# Fitting an antibody Fv to a charged helical surface of a DUF732 protein

The site posed a problem of mixed chemistry. On the target, a DUF732 domain-containing protein from Pseudomonadota, aromatic and aliphatic side chains lay among lysines, arginines and acidic residues on a largely helical surface. A binder had to cover the nonpolar patches without leaving the nearby charges cut off from both water and a partner.

Target sequence: MTLLRTSLLSTALLSAALSLSAHADSDAFKKLNYDDSRTALVLVELGGQCNVNAREQDDSWIQAALATNKGPISAATQALREDKPDKYMDALKHLQCPAQ

Starting Fv: VH: EVQLVESGGGLVQPGGSLRLSCAASGYTFSDSLMNWVRQAPGKGLEWVGMIDPADGTTRYNQKFKDRFTISVDKSKNTLYLQMNSLRAEDTAVYYCARIDLEGPTTGFDYWGQGTLVTVSS VL: DIQMTQSPSSLSASVGDRVTITCRASKTIYWFLAWYQQKPGKAPKLLIYSADSLESGVPSRFSGSGSGTDFTLTISSLQPEDFATYYCQQDLSFSITFGQGTKVEIK

Predicted complex (target, then binder):
């Protein structure tokens, strides 16, 4: 499946990259692999919906966001790759803020 | 060393067919998206389509969808472009290029040297 | 499709000049932009990915900037080997699109 290839290791790297981007003006954020960089974009969108800056969140927030939103994140990244903006927006509407 | 080598270009008459090949080596073929990009003489780059070798999923520039088919043979690490109903405007150099799905580089990091297709009476 | 528009179409410059090429996307592509250099008779070569990340082996005089819809490739001090055509490319979606190219010629 070309559309989503996320792993537990990729999740850890994504968490670290998002944290570093908040502190280092996004260089580490842009060094994620093909799929992780698109997942990071969706997490930034989720953060905006939740009134948090995803780039400043710790690993626990990132892990919770990914666990809570596995389906919608997959749908959103697929819609981005397919250039289907209606499907992308629909997937974003299904995102849920992680519990605190 | 990553290498991509195209072959199969040549002279073909309008309405004809041609199959291009791209032999890939030096990396895990299924860890990349494989692409065809063409360039008409004196013109810019035009994306033709892509395939994920892991599952065979393809995407095409809408312009070519009815006439061109992209496929792979995973046992040979080879990408193919089948071109049918060729027209004079299909005259171009055809490149294969990869997107590495595993590393941090996300553009077309390796390209073949291209194979020329000439469609002429 | 996401349309990519480069400016200028061509330019003439001298060795040592600072050269700036721009690329505009028809909608936001965030940071999903690459720059390529192509010399006559050769395949394109990746210079910049993710808007501003320098590809391995590319000289530091090349830099990229921008996000969203407006992007810039800068060559800080043009060298003889930099006379080439430059293309931007979005890779946000599978429907890959390129800018029309900018030819950099010797004055």
């Amino acid at each position: 499946m070309t559309l989503l290839r996320t792993s537990l290791l990729s999740t850890a790297l994504l968490s670290a990259a998002l944290s570093l981007s908040a502190h280092a003006d996004s260089d580490a954020f842009k060094k994620l692999n093909y799929d992780d960089s698109r997942t990071a974009l969706v997490l930034v969108e989720l953060g905006g919906q939740c009134n948090v800056n995803a780039r400043e969140q710790d690993d626990s927030w990132i892990q919770a966001a990914l666990a809570t939103n596995k389906g919608p994140i997959s749908a959103a990244t697929q819609a981005l790759r397919e250039d289907k903006p209606d499907k992308y927006m629909d997937a974003l509407k299904h995102l849920q803020c992680p519990a605190q | 060393e990553v290498q991509l080598v195209e072959s199969g270009g040549g002279l073909v008459q309008p309405g004809g067919s041609l199959r291009l090949s791209c032999a890939a080596s030096g990396y895990t073929f299924s860890d990349s998206l494989m692409n065809w990009v063409r360039q008409a003489p004196g013109k810019g780059l035009e994306w033709v389509g892509m395939i994920d070798p892991a599952d065979g999923t393809t995407r095409y520039n809408q312009k070519f969808k009815d006439r061109f088919t992209i496929s792979v043979d995973k046992s040979k690490n080879t990408l193919y472009l089948q071109m049918n109903s060729l027209r004079a405007e299909d005259t171009a150099v055809y490149y294969c290029a990869r997107i590495d799905l595993e590393g941090p580089t996300t553009g077309f990091d390796y390209w073949g040297q291209g194979t020329l297709v000439t469609v002429s009476s | 499709d996401i349309q990519m528009t480069q400016s200028p179409s061509s330019l003439s410059a001298s060795v040592g000049d600072r050269v700036t090429i721009t690329c505009r996307a028809s909608k936001t592509i965030y940071w999903f932009l690459a720059w390529y250099q192509q010399k006559p008779g050769k395949a394109p070569k990746l210079l910049i990915y993710s808007a501003d990340s320098l590809e391995s082996g590319v000289p530091s005089r090349f830099s990229g900037s921008g996000s969203g819809t407006d992007f810039t490739l800068t060559i800080s001090s043009l060298q003889p080997e930099d006379f080439a055509t430059y293309y931007c490319q979005q890779d946000l979606s599978f429907s890959i699109t390129f800018g029309q190219g900018t030819k950099v010629e010797i004055k």

HC and LC denote the antibody's heavy and light chains, and residues without a chain label belong to the target. Numbering is sequential along each chain and follows no antibody scheme. All structures and binding effects here came from computation rather than experiment.

In the starting model, HC L33, HC I99 and HC L101 gathered around Y34. LC W31 lay against F29, K30 and L41, while the third light-chain loop ran past R38 and the stretch from L80 to D83. A script chose the substitutions, and each variant was built on and compared with the template, meaning the best design up to that point.

## Variant 1: HC E102G/LC W31F

HC E102, in CDR-H3, had only grazed N33 and became glycine. LC W31, in CDR-L1, had rested on F29, K30 and L41 and became phenylalanine.

The modelled interface deteriorated sharply, and the starting design remained the template. The variant could not be placed reliably on the target, so its contacts were unknown. Glycine might have loosened CDR-H3, and the smaller ring offered less surface, but the pairing left the cause open.

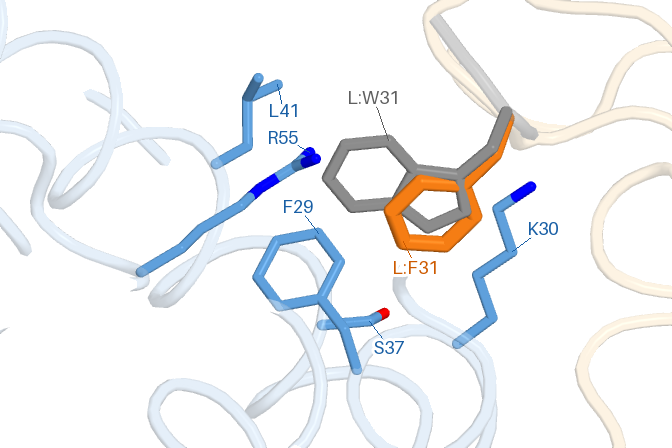
LC W31F overlaid on the template's pose, with the old side chain in gray, the new one in orange, and target residues F29, K30, S37, L41 and R55 in blue. In every panel, a dashed line is a polar contact in that particular model; the text follows the consensus of the predictions, so the two can differ.

## Variant 2: HC S30T

HC S30, in CDR-H1, had made a hydrogen bond to R5 through its backbone. Threonine kept the hydroxyl and added a methyl group.

By the model, binding was about as likely as before, and the substitution was not kept. HC T30 only brushed R5, and HC L101 lost its contact with that arginine, while LC F94 picked up L80. These shifts may have offset one another or simply mattered little.

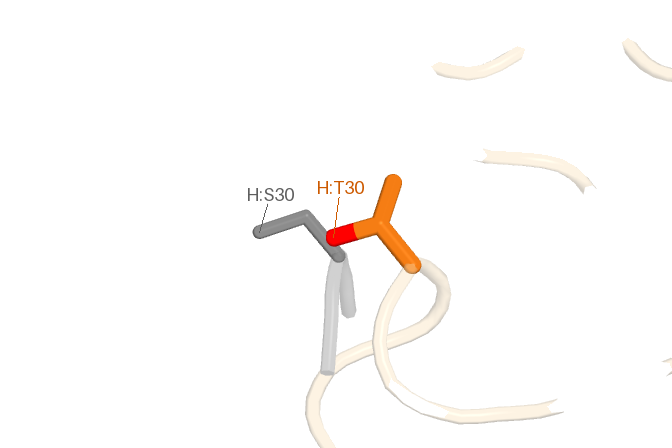
HC S30T, with no target residue near enough to be drawn.

## Variant 3: LC S53Q/F94L

LC S53, in CDR-L2, had scarcely reached K30. LC F94, in CDR-L3, had lain against the target's L3, Y34 and R81 and shared a backbone hydrogen bond with R81.

The modelled interaction got stronger, and this variant became the template. LC Q53 now lay along K30. LC L94 kept Y34 and R81 but lost L3 and the hydrogen bond, and R5 lost its bonds to HC S30 and HC D52. Glutamine's longer reach was a plausible source of the gain, although neither substitution was tested alone.

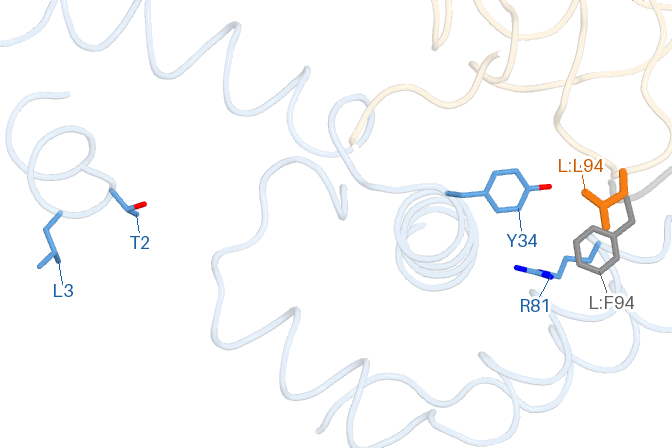
LC F94L with target residues T2, L3, Y34 and R81.

## Variant 4: LC W31F/L94F

LC W31, spanning F29, K30 and L41, again became phenylalanine. LC L94, in contact with Y34 and R81, reverted to its original residue.

The modelled interface held about level, so the template stood. LC F31 retained F29 and K30 but not L41, and LC F94 restored the backbone bond to R81. Phenylalanine was therefore tolerable at LC 31 in this setting, which pointed to HC E102G, or its combination with the smaller ring, as the likelier trouble in variant 1.

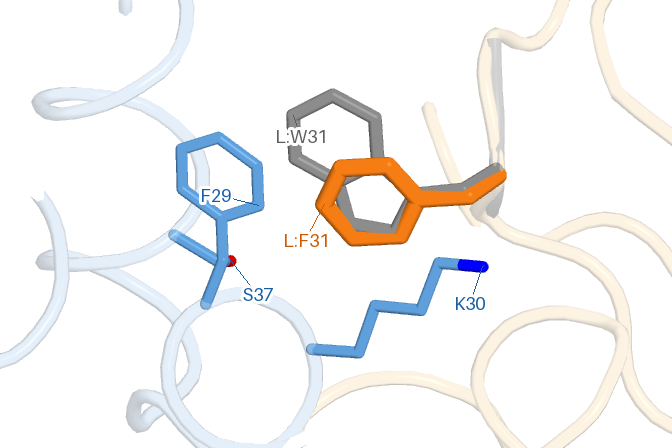
LC W31F beside F29, K30 and S37, with the template overlaid on the variant's pose.

## Variant 5: HC R59N/LC L92M

HC R59, in CDR-H2, had leaned on E82 and hydrogen-bonded to its backbone. LC L92, in CDR-L3, had made a nonpolar contact with L80.

The pair was expected neither to help nor to hurt and was set aside. HC N59 bonded to the backbone of R81 instead, and LC M92 met L41. HC S30 regained its bond to R5, HC D52 formed salt bridges with R5 and R81, and LC S93 left D83. The added ion pairs brought no net gain, perhaps because water competes well for exposed charges.

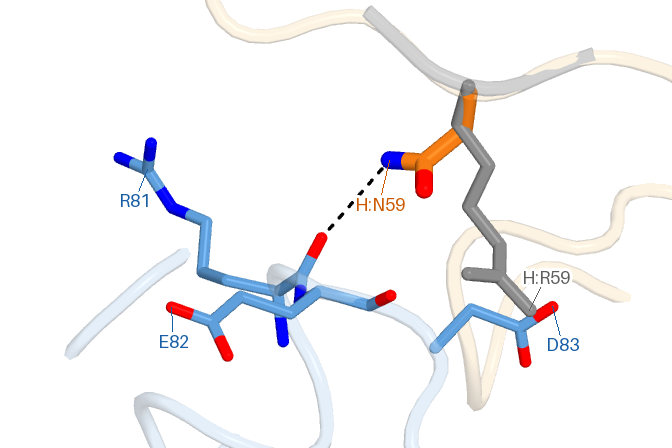
HC R59N near R81, E82 and D83, with the template overlaid on the variant's pose.

## Variant 6: LC W31H/L92W

Histidine replaced LC W31, which had covered F29, K30 and L41. Tryptophan replaced LC L92, the neighbor of L80.

This variant was far less likely to bind, by the model, and the template was unchanged. No dependable bound structure emerged. A smaller, more polar ring may have suited the patch under LC 31 poorly, or a rigid indole may have crowded a position that had accepted flexible methionine.

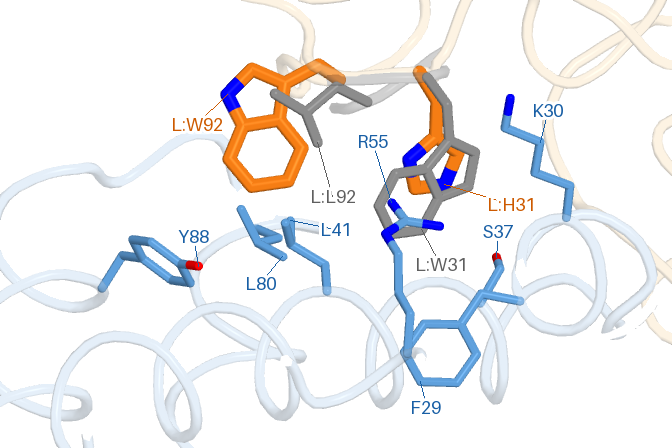
LC W31H/L92W overlaid on the template's pose, with F29, K30, S37, L41, R55, L80 and Y88.

## Variant 7: HC L101N/LC S50W

HC L101, in CDR-H3, had pressed against Y34, and the small LC S50, in CDR-L2, had sat against K30.

The modelled interaction got much weaker, and both substitutions were dropped. With the complex unresolved, any explanation rested on chemistry alone. Asparagine put a polar amide where leucine had covered an aromatic ring, and tryptophan probably needed more room than the serine had occupied.

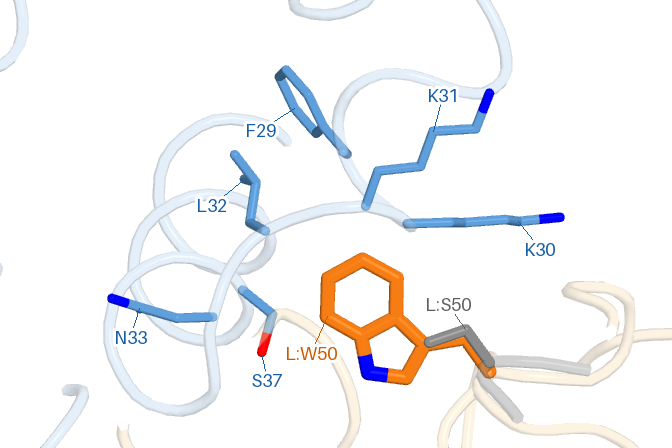
LC S50W overlaid on the template's pose, with F29, K30, K31, L32, N33 and S37.

## Variant 8: LC D52K

LC D52, in CDR-L2, had lain against K30 and formed a salt bridge with it, while also sitting near the like-charged D27. Lysine reversed its charge.

The substitution was expected to hurt badly and was not carried forward. The model found no trustworthy binding arrangement. Because this change stood alone, the loss belonged to LC 52. Most likely, trading attraction to K30 for repulsion outweighed any benefit near D27.

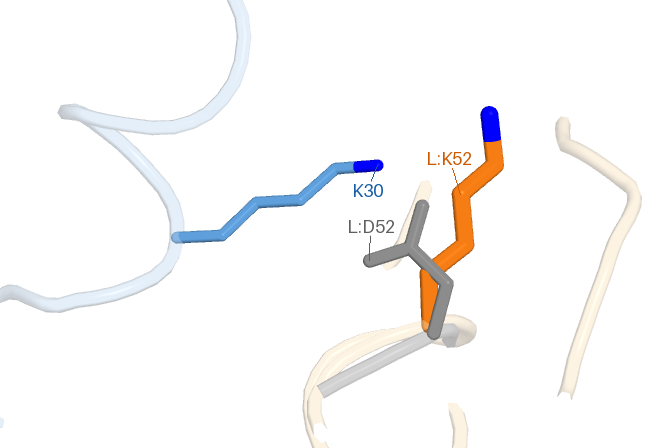
LC D52K and target K30, with the variant overlaid on the template's pose.

## Variant 9: HC L101M/LC S95N

HC L101, against Y34, became methionine. LC S95, a CDR-L3 residue in only glancing contact with D83, became asparagine.

The modelled interaction was essentially unchanged, and the template stayed. HC M101 still covered Y34, and LC N95 merely skimmed E82 and D83. One flexible nonpolar side chain apparently stood in for another, while the asparagine remained peripheral.

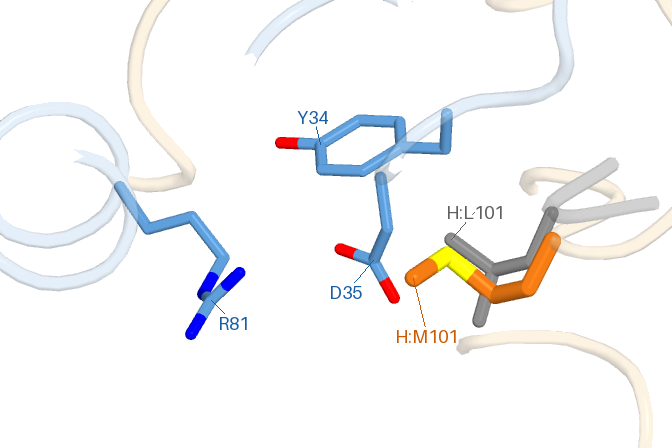
HC L101M with Y34, D35 and R81.

## Variant 10: HC L101I/P104F

Both substitutions fell in CDR-H3, where HC L101 had contacted Y34 and HC P104 had rested on K31.

A large deterioration of the modelled interface followed, leaving the template in place. The predicted placement was too uncertain to yield contacts. Replacing proline removed a backbone restraint and added bulk, and isoleucine moved a branch next to the backbone. Either could have reshaped the loop.

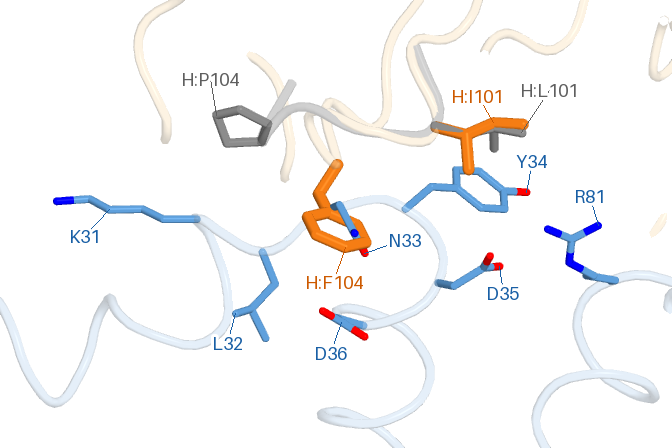
HC L101I/P104F overlaid on the template's pose, with K31, L32, N33, Y34, D35, D36 and R81.

## Variant 11: LC L92P

LC L92, whose side chain had met L80, became proline.

By the model, this variant was less likely to bind, and it was discarded. LC P92 made a backbone hydrogen bond to R38 but no longer reached L80. Nearby, LC W31 lost L41 and LC F32 lost R38. New heavy-chain contacts with R5, R81 and D83 did not compensate, nor did the separation of LC D1 from the like-charged D83. Methionine had also given up L80 without a net penalty, so disturbance of the neighboring aromatic contacts seemed the better explanation.

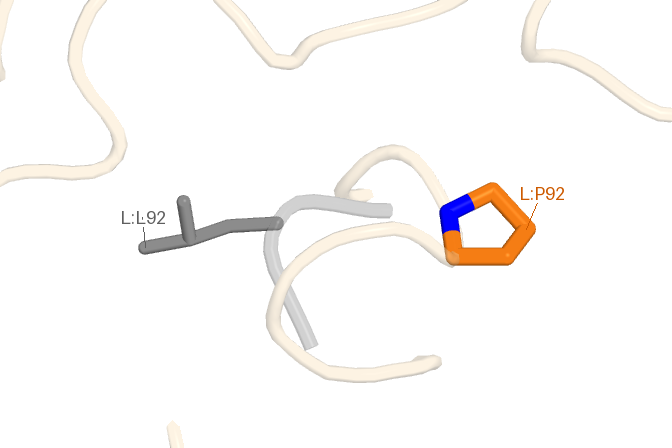
LC L92P, with the template overlaid on the variant's pose and no target residue near enough to be drawn.

## Variant 12: HC L33F

HC L33, in CDR-H1, had touched Y34 in the starting design but had no consistent target contact in the template. It became phenylalanine.

The modelled interface improved, and the variant took over as the template. HC F33 lay against Y34. The gain belonged to this single substitution, probably because the larger ring closed a gap to the tyrosine that leucine did not reliably fill.

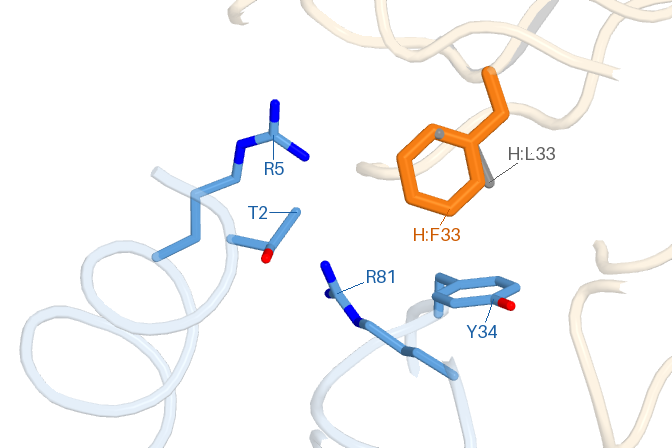
HC L33F among T2, R5, Y34 and R81, with the preceding design overlaid on the variant's pose.

## Variant 13: HC D100L/LC L94Y

HC D100, in CDR-H3, had been at the very edge of contact with Y34. LC L94 had rested on R81 in this template.

Together the substitutions were expected to hurt, and neither was kept. HC L100 stayed marginal to Y34, whereas LC Y94 reached Y34, L80 and R81. However, HC P104 lost K31 and LC S93 lost D83. The aspartate may have helped shape CDR-H3, or the tyrosine may have gained its contacts by displacing others.

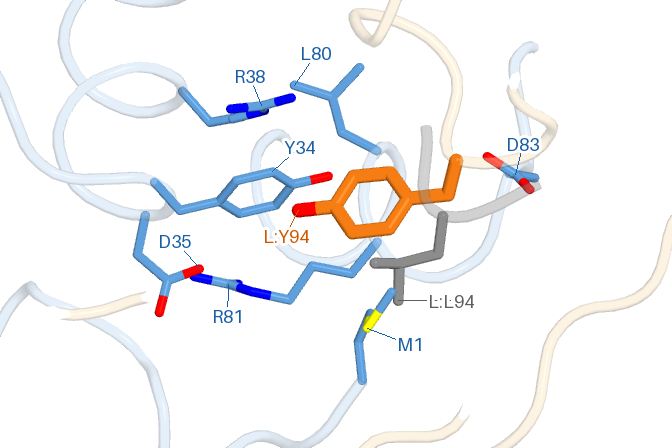
LC L94Y with M1, Y34, D35, R38, L80, R81 and D83.

## Variant 14: HC D52N/L101Y

HC D52, in CDR-H2, had formed a salt bridge with R5 in this template and became its neutral amide counterpart. HC L101, against Y34, became tyrosine.

The modelled interaction got weaker, so the template was retained. HC N52 had no persistent partner. HC Y101 contacted R5 and Y34 and made a backbone hydrogen bond with Y34, and LC L94 also regained Y34. The lost charge may have mattered, but variant 3 had improved while losing the same salt bridge, so the contacts did not fully explain this result.

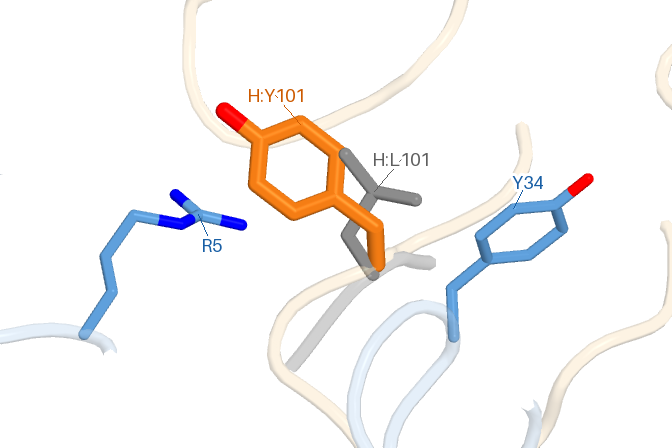
HC L101Y with R5 and Y34.

## Variant 15: HC A54S/T105D

HC A54, in CDR-H2, had lightly brushed M1 and R5. HC T105, in CDR-H3, had made no lasting contact with the target.

By the model, the variant was more likely to bind, and it became the template. HC S54 had no regular partner, but HC D105 formed a salt bridge with R38, lay against Y34 and shared a backbone hydrogen bond with L32. LC L92 gained a backbone bond to R38, while LC F32 lost a contact with L41. Pairing a carboxylate with the arginine was the likely benefit, although no variant separated the two substitutions.

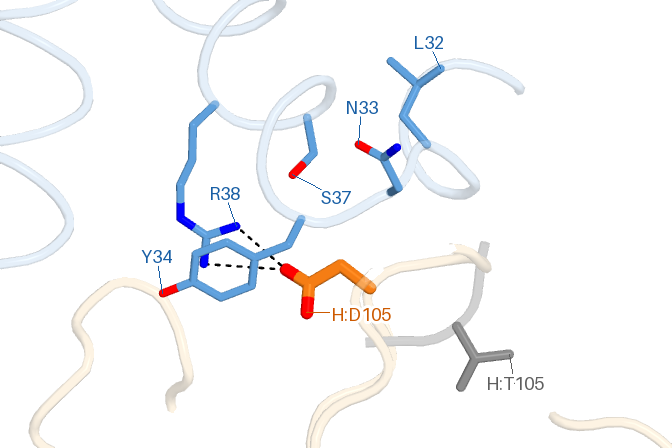
HC T105D with L32, N33, Y34, S37 and R38, the preceding design overlaid on the variant's pose.

## Variant 16: HC L101Y/LC W31Q

HC L101, still against Y34, again became tyrosine. LC W31, still over F29, K30 and L41, became glutamine.

The modelled interface deteriorated severely, and the template stood. No credible complex was available to inspect. HC Y101 had allowed a defined interface in variant 14, so removing the aromatic ring at LC 31 was the stronger suspect, though both changes could have contributed.

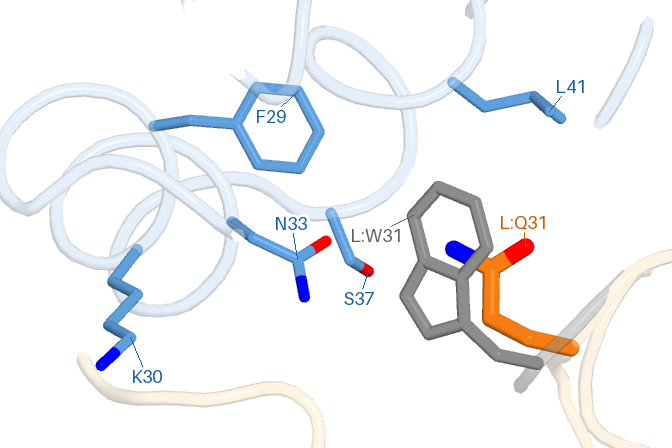
LC W31Q with F29, K30, N33, S37 and L41.

## The resulting design

Variant 15 was the best design overall, carrying HC L33F/A54S/T105D and LC S53Q/F94L. By the model, it was far more likely to bind than the starting Fv, and its interface was predicted with confidence.

Final Fv: VH: EVQLVESGGGLVQPGGSLRLSCAASGYTFSDSFMNWVRQAPGKGLEWVGMIDPSDGTTRYNQKFKDRFTISVDKSKNTLYLQMNSLRAEDTAVYYCARIDLEGPDTGFDYWGQGTLVTVSS VL: DIQMTQSPSSLSASVGDRVTITCRASKTIYWFLAWYQQKPGKAPKLLIYSADQLESGVPSRFSGSGSGTDFTLTISSLQPEDFATYYCQQDLSLSITFGQGTKVEIK

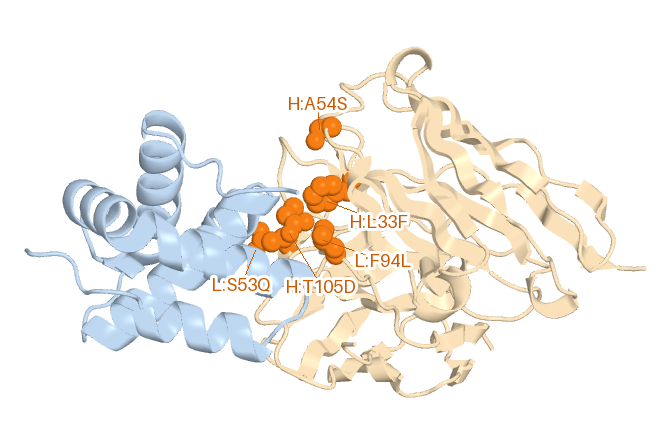
The whole final complex, with the target in pale blue, the binder in pale orange, and side chains that differ from the start as orange spheres.

## What this target wanted from a binder

The predictions favored nonpolar cover for Y34, supplied by an aromatic ring at HC 33 together with HC I99 and HC L101. Leucine or methionine served at HC 101, whereas variants with asparagine, isoleucine or tyrosine fared worse, always alongside another substitution. The patch formed by F29, K30 and L41 suited a large hydrophobic ring at LC 31, with tryptophan retained and phenylalanine tolerated in one setting.

They also favored acidic partners for the basic residues beside these patches. The clearest case was LC D52 facing K30, flanked by the small LC S50 and the longer, polar LC Q53. HC D105 facing R38 fitted the same pattern, though it, like LC Q53, arrived as half of a pair. Leucines at LC 92 and LC 94 covered L80 and R81, while contacts with R5 came and went without tracking the outcome.

The model argued directly against a positive charge at LC 52 and proline at LC 92. Paired substitutions further cautioned against polar replacements at LC 31, bulky rings at LC 50 or LC 92, and changes to HC D100, HC E102 or HC P104 that might alter the shape of CDR-H3.